The target is the conserved oligomeric Golgi complex subunit 4 C-terminal domain-containing protein from Spiruromorpha.

Target sequence: MFFQIFLTALNNVRASAECTKALKKGLLEDFEKHLTEVSELEKGKLENAVSQLDDLVRKFDSSANIGVDKLCTAVFRPKLKPVMELYLNVTHTPSESEFADFEAEDPFMDNFIATLDRQLAAFEPLLVPVNYQELLVVVCAEVSMQFERVIMKNVYNRLGGLQLDKDFRSLSSYLTNIAGWVVREKCTRLSQIVSIINVDSVAEAEECFHQLQHHNLMLTSDEAMKLLALRIDLPSDAIKNASF

Starting nanobody sequence: QVQLQESGGGLVQAGGSLRLSCAASGRTHIIRYIGWFRQAPGKEREFVAAIGQYTSSKKYVDSVKGRFTISRDNSKNTVYLEMNSLKPEDTAVYYCGAITLDSSSYGKVEGVAYWGQGTQVTVSS

Predicted starting complex, target first:
């Protein structure tokens, strides 16, 4: 009952933006019909009216976006958090045998993607397309933030780094399929985190970080050091002496 | 909502090889797994192999391990089954099946939401 009223209100706010756009179009069409009769005063009034209608559209869209953000924080964040935290129950220092088992039966990401899709699909018929697309964008950002948190709570060997890269690529592929190109923007920091952890050596991590300095680096030197330190199979003295 | 089209079946002698293709179209983002299943005359349809849409996890029935390889070309939304060292016992109609993200199981016939038309594979002695 109350929840259905909230979703209807979100959709109605977007519809109000569309009605405002239609009003603007009608006003401009009336102006065109009387072009030779328009005084300088009337031109000023038209420009002011168009500006006010543009402001209204922006206010309606902003209000809807705030509502979609609250839908994410109230519904998606608490439902996704316990599922994401199951990542902590999977080994990130697998043996060769355990890593081979992961290839046959995915330990985490398969179920996470299925759970996320189920939650999102429930809202697709309840939201107009613009609102649903905005929901996908804010949920993508939320998932990226939650995954970063659980990544930071684990330690990794080389095979754990490889599995982490596979997990990120699986998640990124799903998010791109549903939300499109915006996933690259929302997951840039996450991809850099994974790249630092998924290295063969400390020297490779240094090179990776320096290459990222040319491509919108979103990690500090201290953050890169902390991430590399999660690799328990790499020599501690080499990590301490790394140049980021 | 998902359409599947198999190709690549045919007649081959024992010890030979075939490559089956399954092209997926429509709402492919809802796919969790693409699987191959087969039905021999007088028998129930059985699981052969599956590959994850996103995770690329691979699973095989024991009787084909080491002989069959499943793979995916993401750019073409196509899953392949490379069948080597074929035996007369592999003779069947092979079906491509899609298991969707809302399913809790795979590797089972009852978990398949969408089927292809099937392609005949015949292995002569």
């Amino acid at each position: 009952m109350f929840f259905q009223i909230f979703l209807t209100a979100l959709n109605n706010v977007r519809a109000s933006a569309e009605c405002t756009k239609a009003l603007k179009k009608g006003l401009l069409e009336d102006f065109e019909k009387h072009l030779t009769e328009v005084s300088e005063l009337e031109k000023g009034k038209l420009e002011n009216a168009v500006s006010q209608l543009d402001d209204l559209v922006r206010k309606f869209d902003s209000s809807a976006n705030i509502g979609v953000d609250k839908l994410c924080t109230a519904v998606f964040r608490p439902k996704l958090k316990p599922v994401m935290e199951l990542y902590l129950n999977v080994t990130h220092t697998p043996s060769e045998s355990e890593f081979a088992d992961f290839e046959a039966e995915d330990p985490f990401m398969d179920n996470f993607i299925a759970t996320l899709d189920r939650q999102l699909a429930a809202f697709e018929p309840l939201l107009v397309p613009v609102n649903y697309q905005e929901l996908l964008v804010v949920v993508c950002a939320e998932v990226s933030m939650q995954f970063e948190r659980v990544i930071m709570k684990n330690v990794y060997n080389r095979l754990g780094g490889l599995q982490l890269d596979k997990d990120f690529r699986s998640l990124s592929s799903y998010l791109t399929n549903i939300a499109g190109w915006v996933v690259r923007e929302k997951c840039t920091r996450l991809s850099q985190i994974v790249s630092i952890i998924n290295v063969d050596s400390v020297a490779e991590a240094e090179e990776c970080f320096h290459q990222l300095q040319h491509h919108n680096l979103m990690l500090t030197s201290d953050e890169a050091m902390k991430l590399l330190a999660l690799r328990i199979d790499l020599p501690s003295d080499a990590i301490k002496n790394a140049s980021f | 909502q998902v359409q599947l089209q198999e190709s690549g079946g045919g007649l081959v002698q024992a010890g030979g090889s075939l490559r089956l293709s399954c092209a997926a179209s429509g709402r492919t983002h809802i796919i969790r797994y693409i699987g191959w299943f087969r039905q021999a005359p007088g028998k129930e349809r059985e699981f052969v192999a599956a590959i994850g849409q996103y995770t690329s996890s691979k699973k095989y029935v024991d009787s084909v391990k080491g002989r069959f390889t499943i793979s995916r070309d993401n750019s073409k939304n196509t899953v392949y089954l490379e069948m080597n060292s074929l035996k007369p016992e592999d003779t069947a109609v092979y079906y491509c099946g899609a298991i969707t993200l809302d399913s809790s199981s795979y590797g089972k016939v009852e978990g398949v939401a969408y089927w292809g038309q099937g392609t005949q594979v015949t292995v002569s002695s």

None of these binders has been made or assayed, and all structures and effects on binding are computed predictions.

The first step substitutes H to F at position 29 of the binder (numbered sequentially), in CDR1, and is predicted to diminish binding sharply. The histidine rests against target N177 and I178, whereas the variant cannot be placed reliably on the target. The site may need a smaller or more polar ring. The starting design remains the parent.

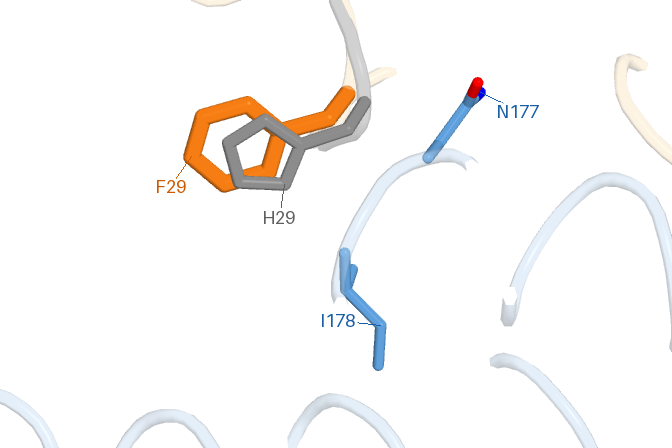
H to F at position 29, overlaid on the parent's pose, with the old side chain gray, the new one orange and target N177 and I178 blue. Dashes in these pictures mark polar contacts in a single prediction; only those that persist from model to model count as bonds in the text.

The next step combines R to K at position 27 and R to Q at position 32, in CDR1, with Y to D at position 106, in CDR3. Computed binding goes down steeply. Positions 27 and 32 lose their salt bridges to target E124 and D110, respectively, although the glutamine hydrogen bonds to the D110 backbone. Position 106 trades hydrogen bonds with target A104 and E105 for a negative charge beside E105. Each substitution plausibly suits this acidic surface less well, but their effects cannot be separated.

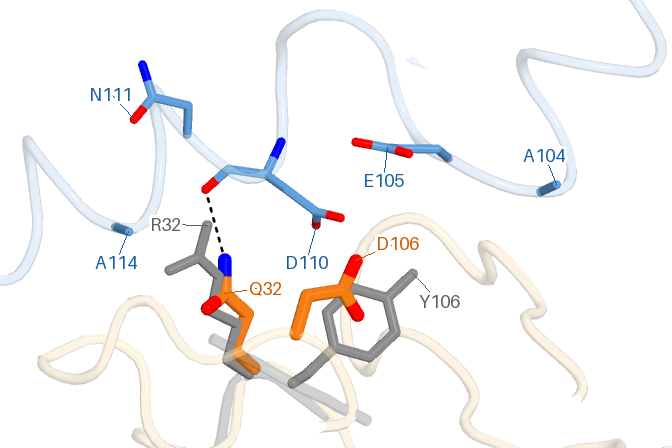
R to Q at position 32 and Y to D at position 106, with target A104, E105, D110, N111 and A114.

Substituting D to Q at position 102, in CDR3, is predicted to boost binding. The aspartate only grazes target R118, while the glutamine lies against it and hydrogen bonds to target D117. A longer, neutral amide probably helps because it can donate a hydrogen bond to a carboxylate that aspartate would repel. Binder K59 also gains a salt bridge to target E105, and binder L101 reaches target I113. This variant becomes the parent.

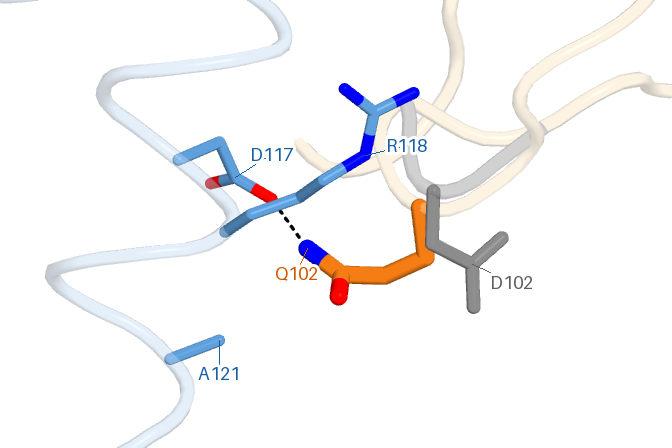
D to Q at position 102, with target D117, R118 and A121.

Y to F at positions 33, 54 and 106, one in each CDR, brings a large predicted loss. In the parent, Y33 leans on target D110, Y106 skims target E105 and D110, and Y54 lies against target I113, S173 and Y174 while hydrogen bonding to N177. The variant has no dependable pose. Removal of the hydroxyl at position 54 is a plausible cause, though it is not tested alone.

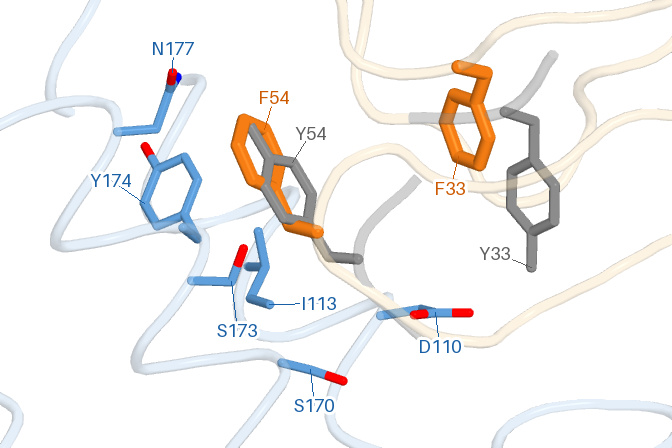
Y to F at positions 54 and 33, with target D110, I113, S170, S173, Y174 and N177.

The following step makes R to F at position 27, K to M at position 58 in CDR2, and L to I at position 101 in CDR3. Computed binding falls far below the parent's, and no reliable complex emerges. Phenylalanine cannot keep the salt bridge to target E124, and β-branched isoleucine may fit poorly where leucine meets target I113, A114, D117 and Y174. The lysine has only glancing contact with target E103 and A104 to lose.

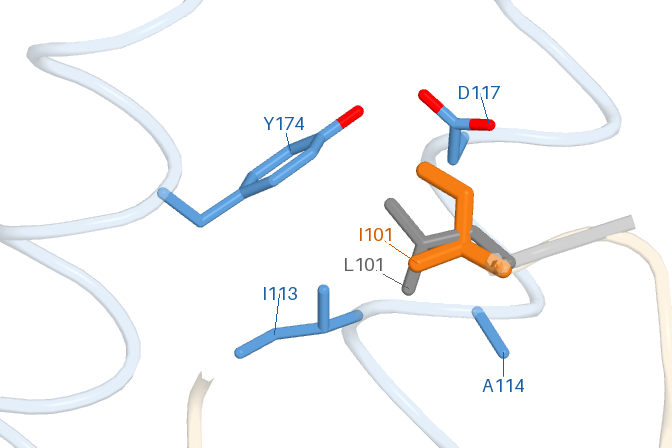
L to I at position 101, overlaid on the parent's pose, with target I113, A114, D117 and Y174.

On its own, K to R at position 58 leaves predicted binding about the same. Marginal contact gives way to a hydrogen bond between the arginine's backbone and that of target E103, while binder T55 loses a backbone hydrogen bond to target K166. The charge is conserved and these shifts may cancel. The parent is retained.

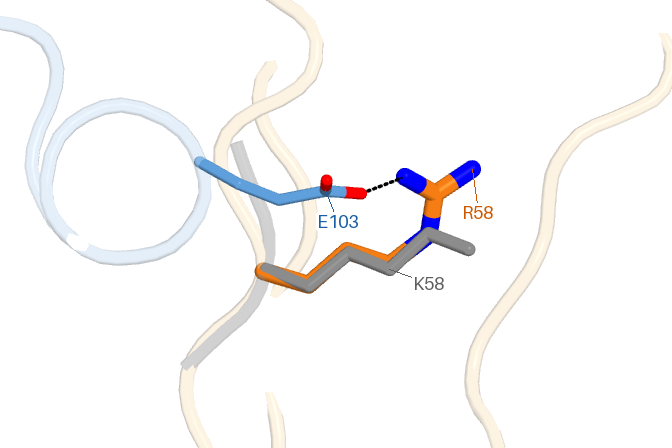
K to R at position 58, with target E103.

S to T at position 57, in CDR2, together with S to D at position 104 and G to N at position 107, in CDR3, yields a predicted gain. The threonine settles against target D106, which the serine only brushes. Position 104, previously without a lasting contact, forms a salt bridge with target R118, while position 107 stays unengaged. Backbone hydrogen bonds also appear between binder K59 and target A104, and between binder L101 and target R118. The charge pair and the added methyl group are both credible contributors, but neither is isolated. All three substitutions pass into the new parent.

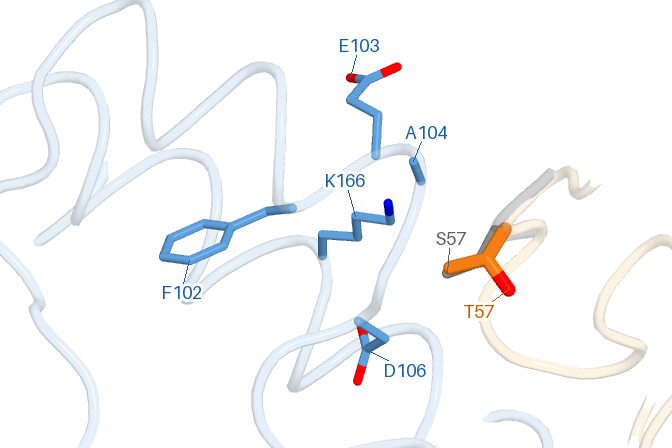
S to T at position 57, with target F102, E103, A104, D106 and K166.

With I to S at position 30, in CDR1, computed binding holds level. Neither residue engages the target consistently, which probably explains the tolerance. The parent keeps its isoleucine.

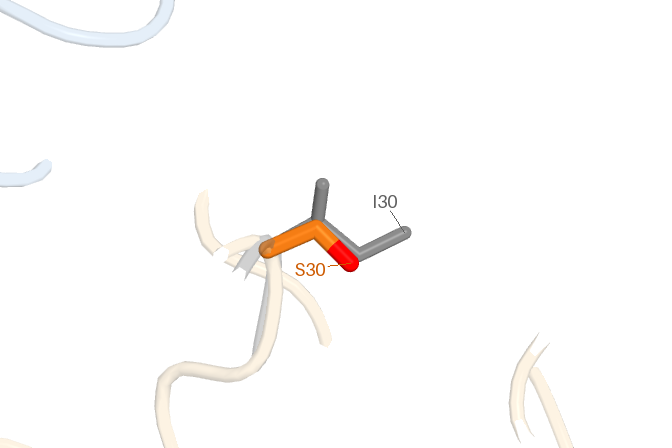
I to S at position 30, with no target residue near enough to draw.

Y to R at position 33, in CDR1, makes little predicted difference and is not kept. The tyrosine hydrogen bonds to target D110, but the arginine hardly reaches it despite its complementary charge. Binder T57 gains contact with target E103, while binder H29 and K59 lose theirs with target N177 and A104, respectively. The tyrosine's hydrogen bond thus appears dispensable.

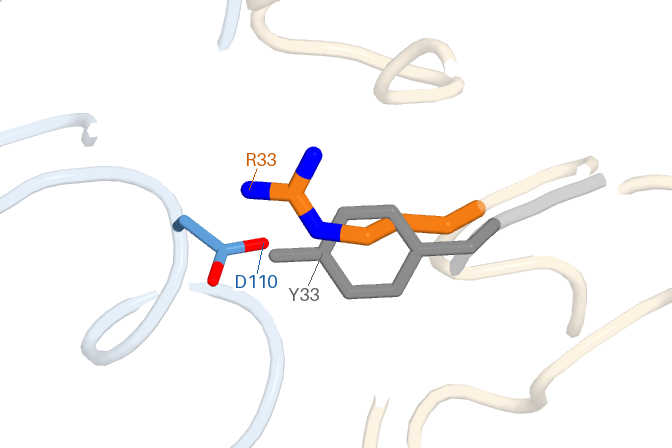
Y to R at position 33, with target D110.

Combining I to S at position 30, K to R at position 58 and G to A at position 111, in CDR3, leaves computed binding essentially unchanged. Positions 30 and 111 have no stable target partner before or after, and position 58 remains peripheral. Binder H29 picks up target I178 as binder T57 releases target D106, perhaps an even exchange. The parent stands.

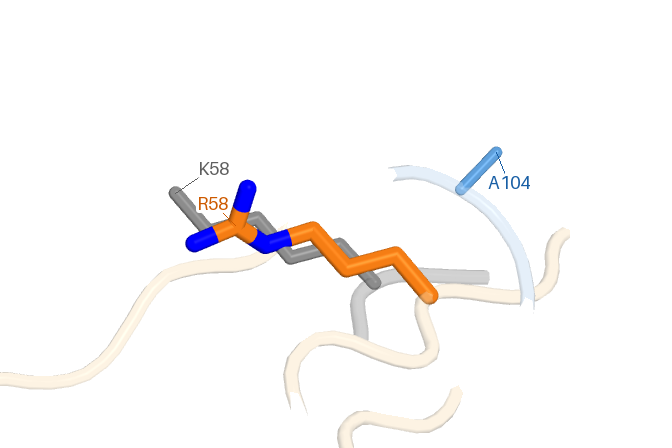
K to R at position 58, with target A104.

Q to E at position 102 is predicted to be roughly neutral and is not adopted. The hydrogen bond to target D117 and the packing against target R118 give way to a backbone hydrogen bond with R118. Since glutamate is tolerated here, charge alone seems not to explain glutamine's earlier advantage over aspartate, and side-chain length may matter more.

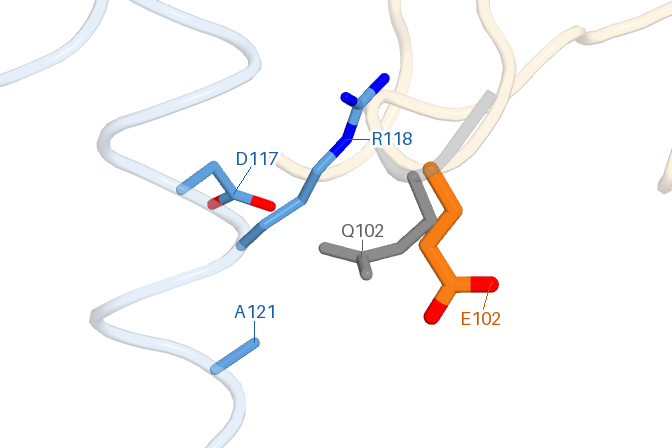
Q to E at position 102, with target D117, R118 and A121.

S to T at position 103, in CDR3, produces a large predicted loss. The serine's backbone hydrogen bond to target R118 disappears, and binder T57, K59 and L101 lose contacts with target D106, A104 and I113, respectively. Such widespread effects from one methyl group suggest that branching here disturbs the shape or seating of the loop.

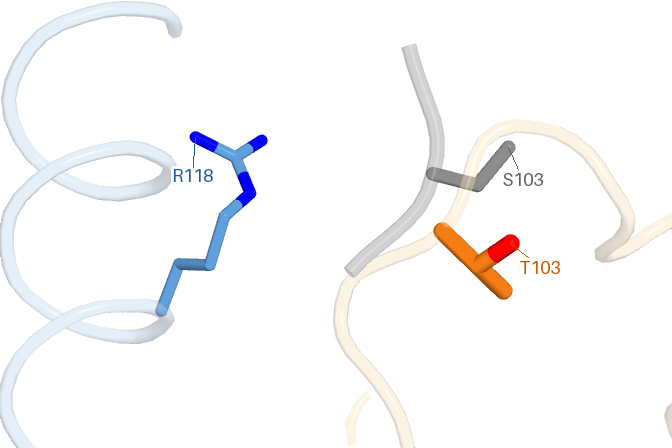
S to T at position 103, with target R118.

After Y to D at position 54, in CDR2, computed binding goes down sharply. The variant has no trustworthy pose, whereas the tyrosine spans target I113, S173 and Y174, with a hydrogen bond to N177 and a backbone hydrogen bond to S170. A short, charged aspartate is presumably unable to cover this partly hydrophobic patch and costly to bury there.

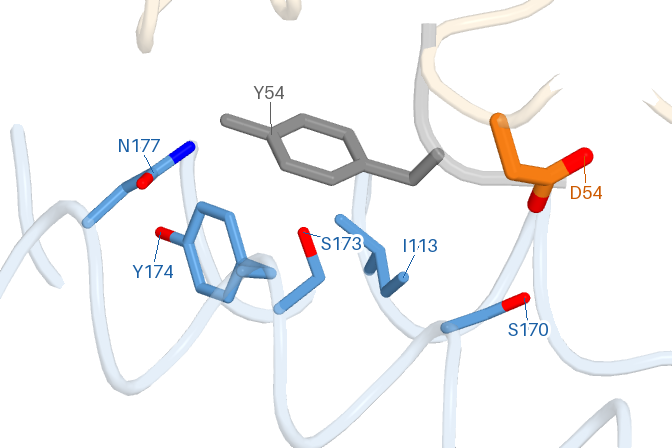
Y to D at position 54, overlaid on the parent's pose, with target I113, S170, S173, Y174 and N177.

Another step joins I to S at position 30 and K to R at position 58 with L to F at position 101, and predicted binding scarcely moves. Phenylalanine keeps the leucine's target partners, I113, A114, D117, R118 and Y174, so the site seems to accept a larger hydrophobic group. Binder H29 gains some packing, while binder R32, Y54 and T57 lose some. The parent is unchanged.

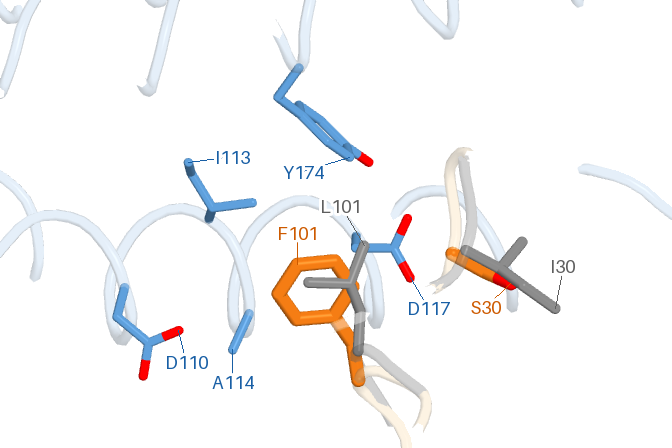
L to F at position 101 and I to S at position 30, with target D110, I113, A114, D117 and Y174.

Together, R to A at position 27, K to R at position 59 in CDR2, and S to D at position 103 are predicted to diminish binding greatly. In the parent, these positions engage target E124, A104 with E105, and R118, respectively. Alanine cannot bridge to E124, but without a credible model of the complex the loss cannot be assigned to one substitution.

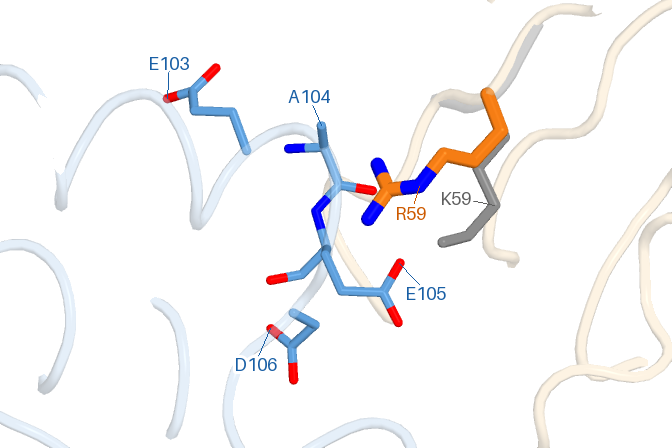
K to R at position 59, overlaid on the parent's pose, with target E103, A104, E105 and D106.

R to L at position 32 sends computed binding far down. The arginine forms a salt bridge with target D110, hydrogen bonds to N111 and touches A114, whereas leucine merely rests on D110. Binder Y33 and T55 gain contacts, but binder T57 leaves target D106, and binder L101 and S103 lose their backbone hydrogen bonds to target R118. The arginine's polar contacts apparently outweigh any repulsion from the nearby R118.

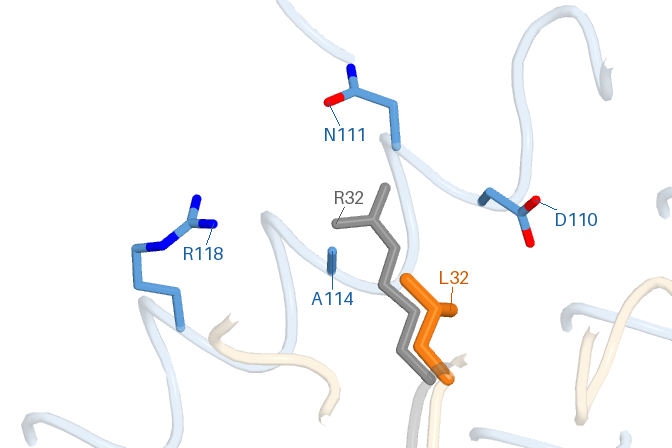
R to L at position 32, with target D110, N111, A114 and R118.

Y to H at position 33, T to V at position 57 and S to Y at position 103 jointly give a large predicted loss. The original residues contact target D110, D106 and R118, respectively, and the variant's placement is too uncertain to interpret. Crowding at position 103 would agree with the threonine result there, although the other substitutions may contribute.

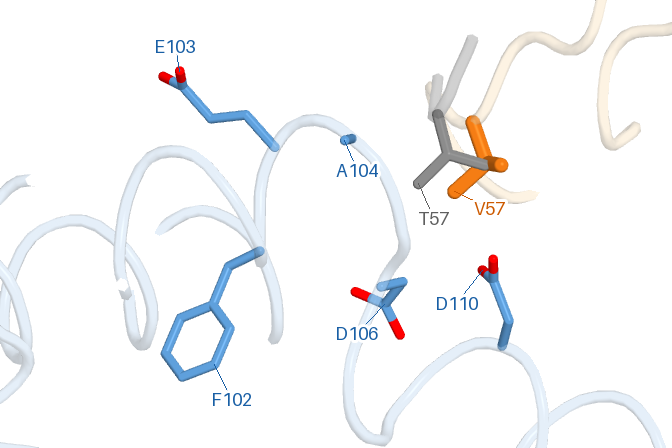
T to V at position 57, with target F102, E103, A104, D106 and D110.

The best design overall carries S to T at position 57, D to Q at position 102, S to D at position 104 and G to N at position 107. It shows a large predicted gain over the start, with a confidently modelled interface.

Final sequence: QVQLQESGGGLVQAGGSLRLSCAASGRTHIIRYIGWFRQAPGKEREFVAAIGQYTSTKKYVDSVKGRFTISRDNSKNTVYLEMNSLKPEDTAVYYCGAITLQSDSYNKVEGVAYWGQGTQVTVSS

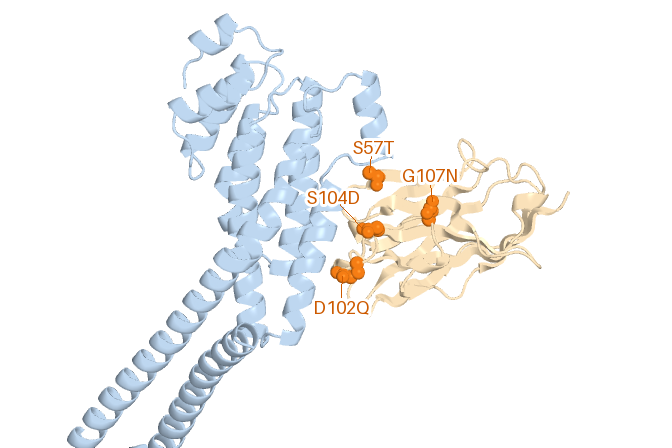
The final complex, with the target pale blue, the binder pale orange and the side chains that differ from the start as orange spheres.

The predictions favor a binder that complements this largely acidic surface, with R27, R32 and K59 facing target E124, D110 and E105. Of these binder residues, only R32 is tested alone. Over target I113 and Y174, they favor tyrosine at position 54 and leucine or phenylalanine at 101, with histidine at 29 beside target N177. Around target D117 and R118, the favored CDR3 has glutamine or glutamate at 102, serine at 103 and aspartate at 104, the last supported only jointly with binder T57 and N107. Positions 30, 58 and 111 accept some variation without predicted benefit, and position 33 tolerates arginine. The predictions argue against phenylalanine at 29, leucine at 32, aspartate at 54 and added bulk at 103, and more tentatively against removing binder R27 or placing an acidic side chain beside target E105.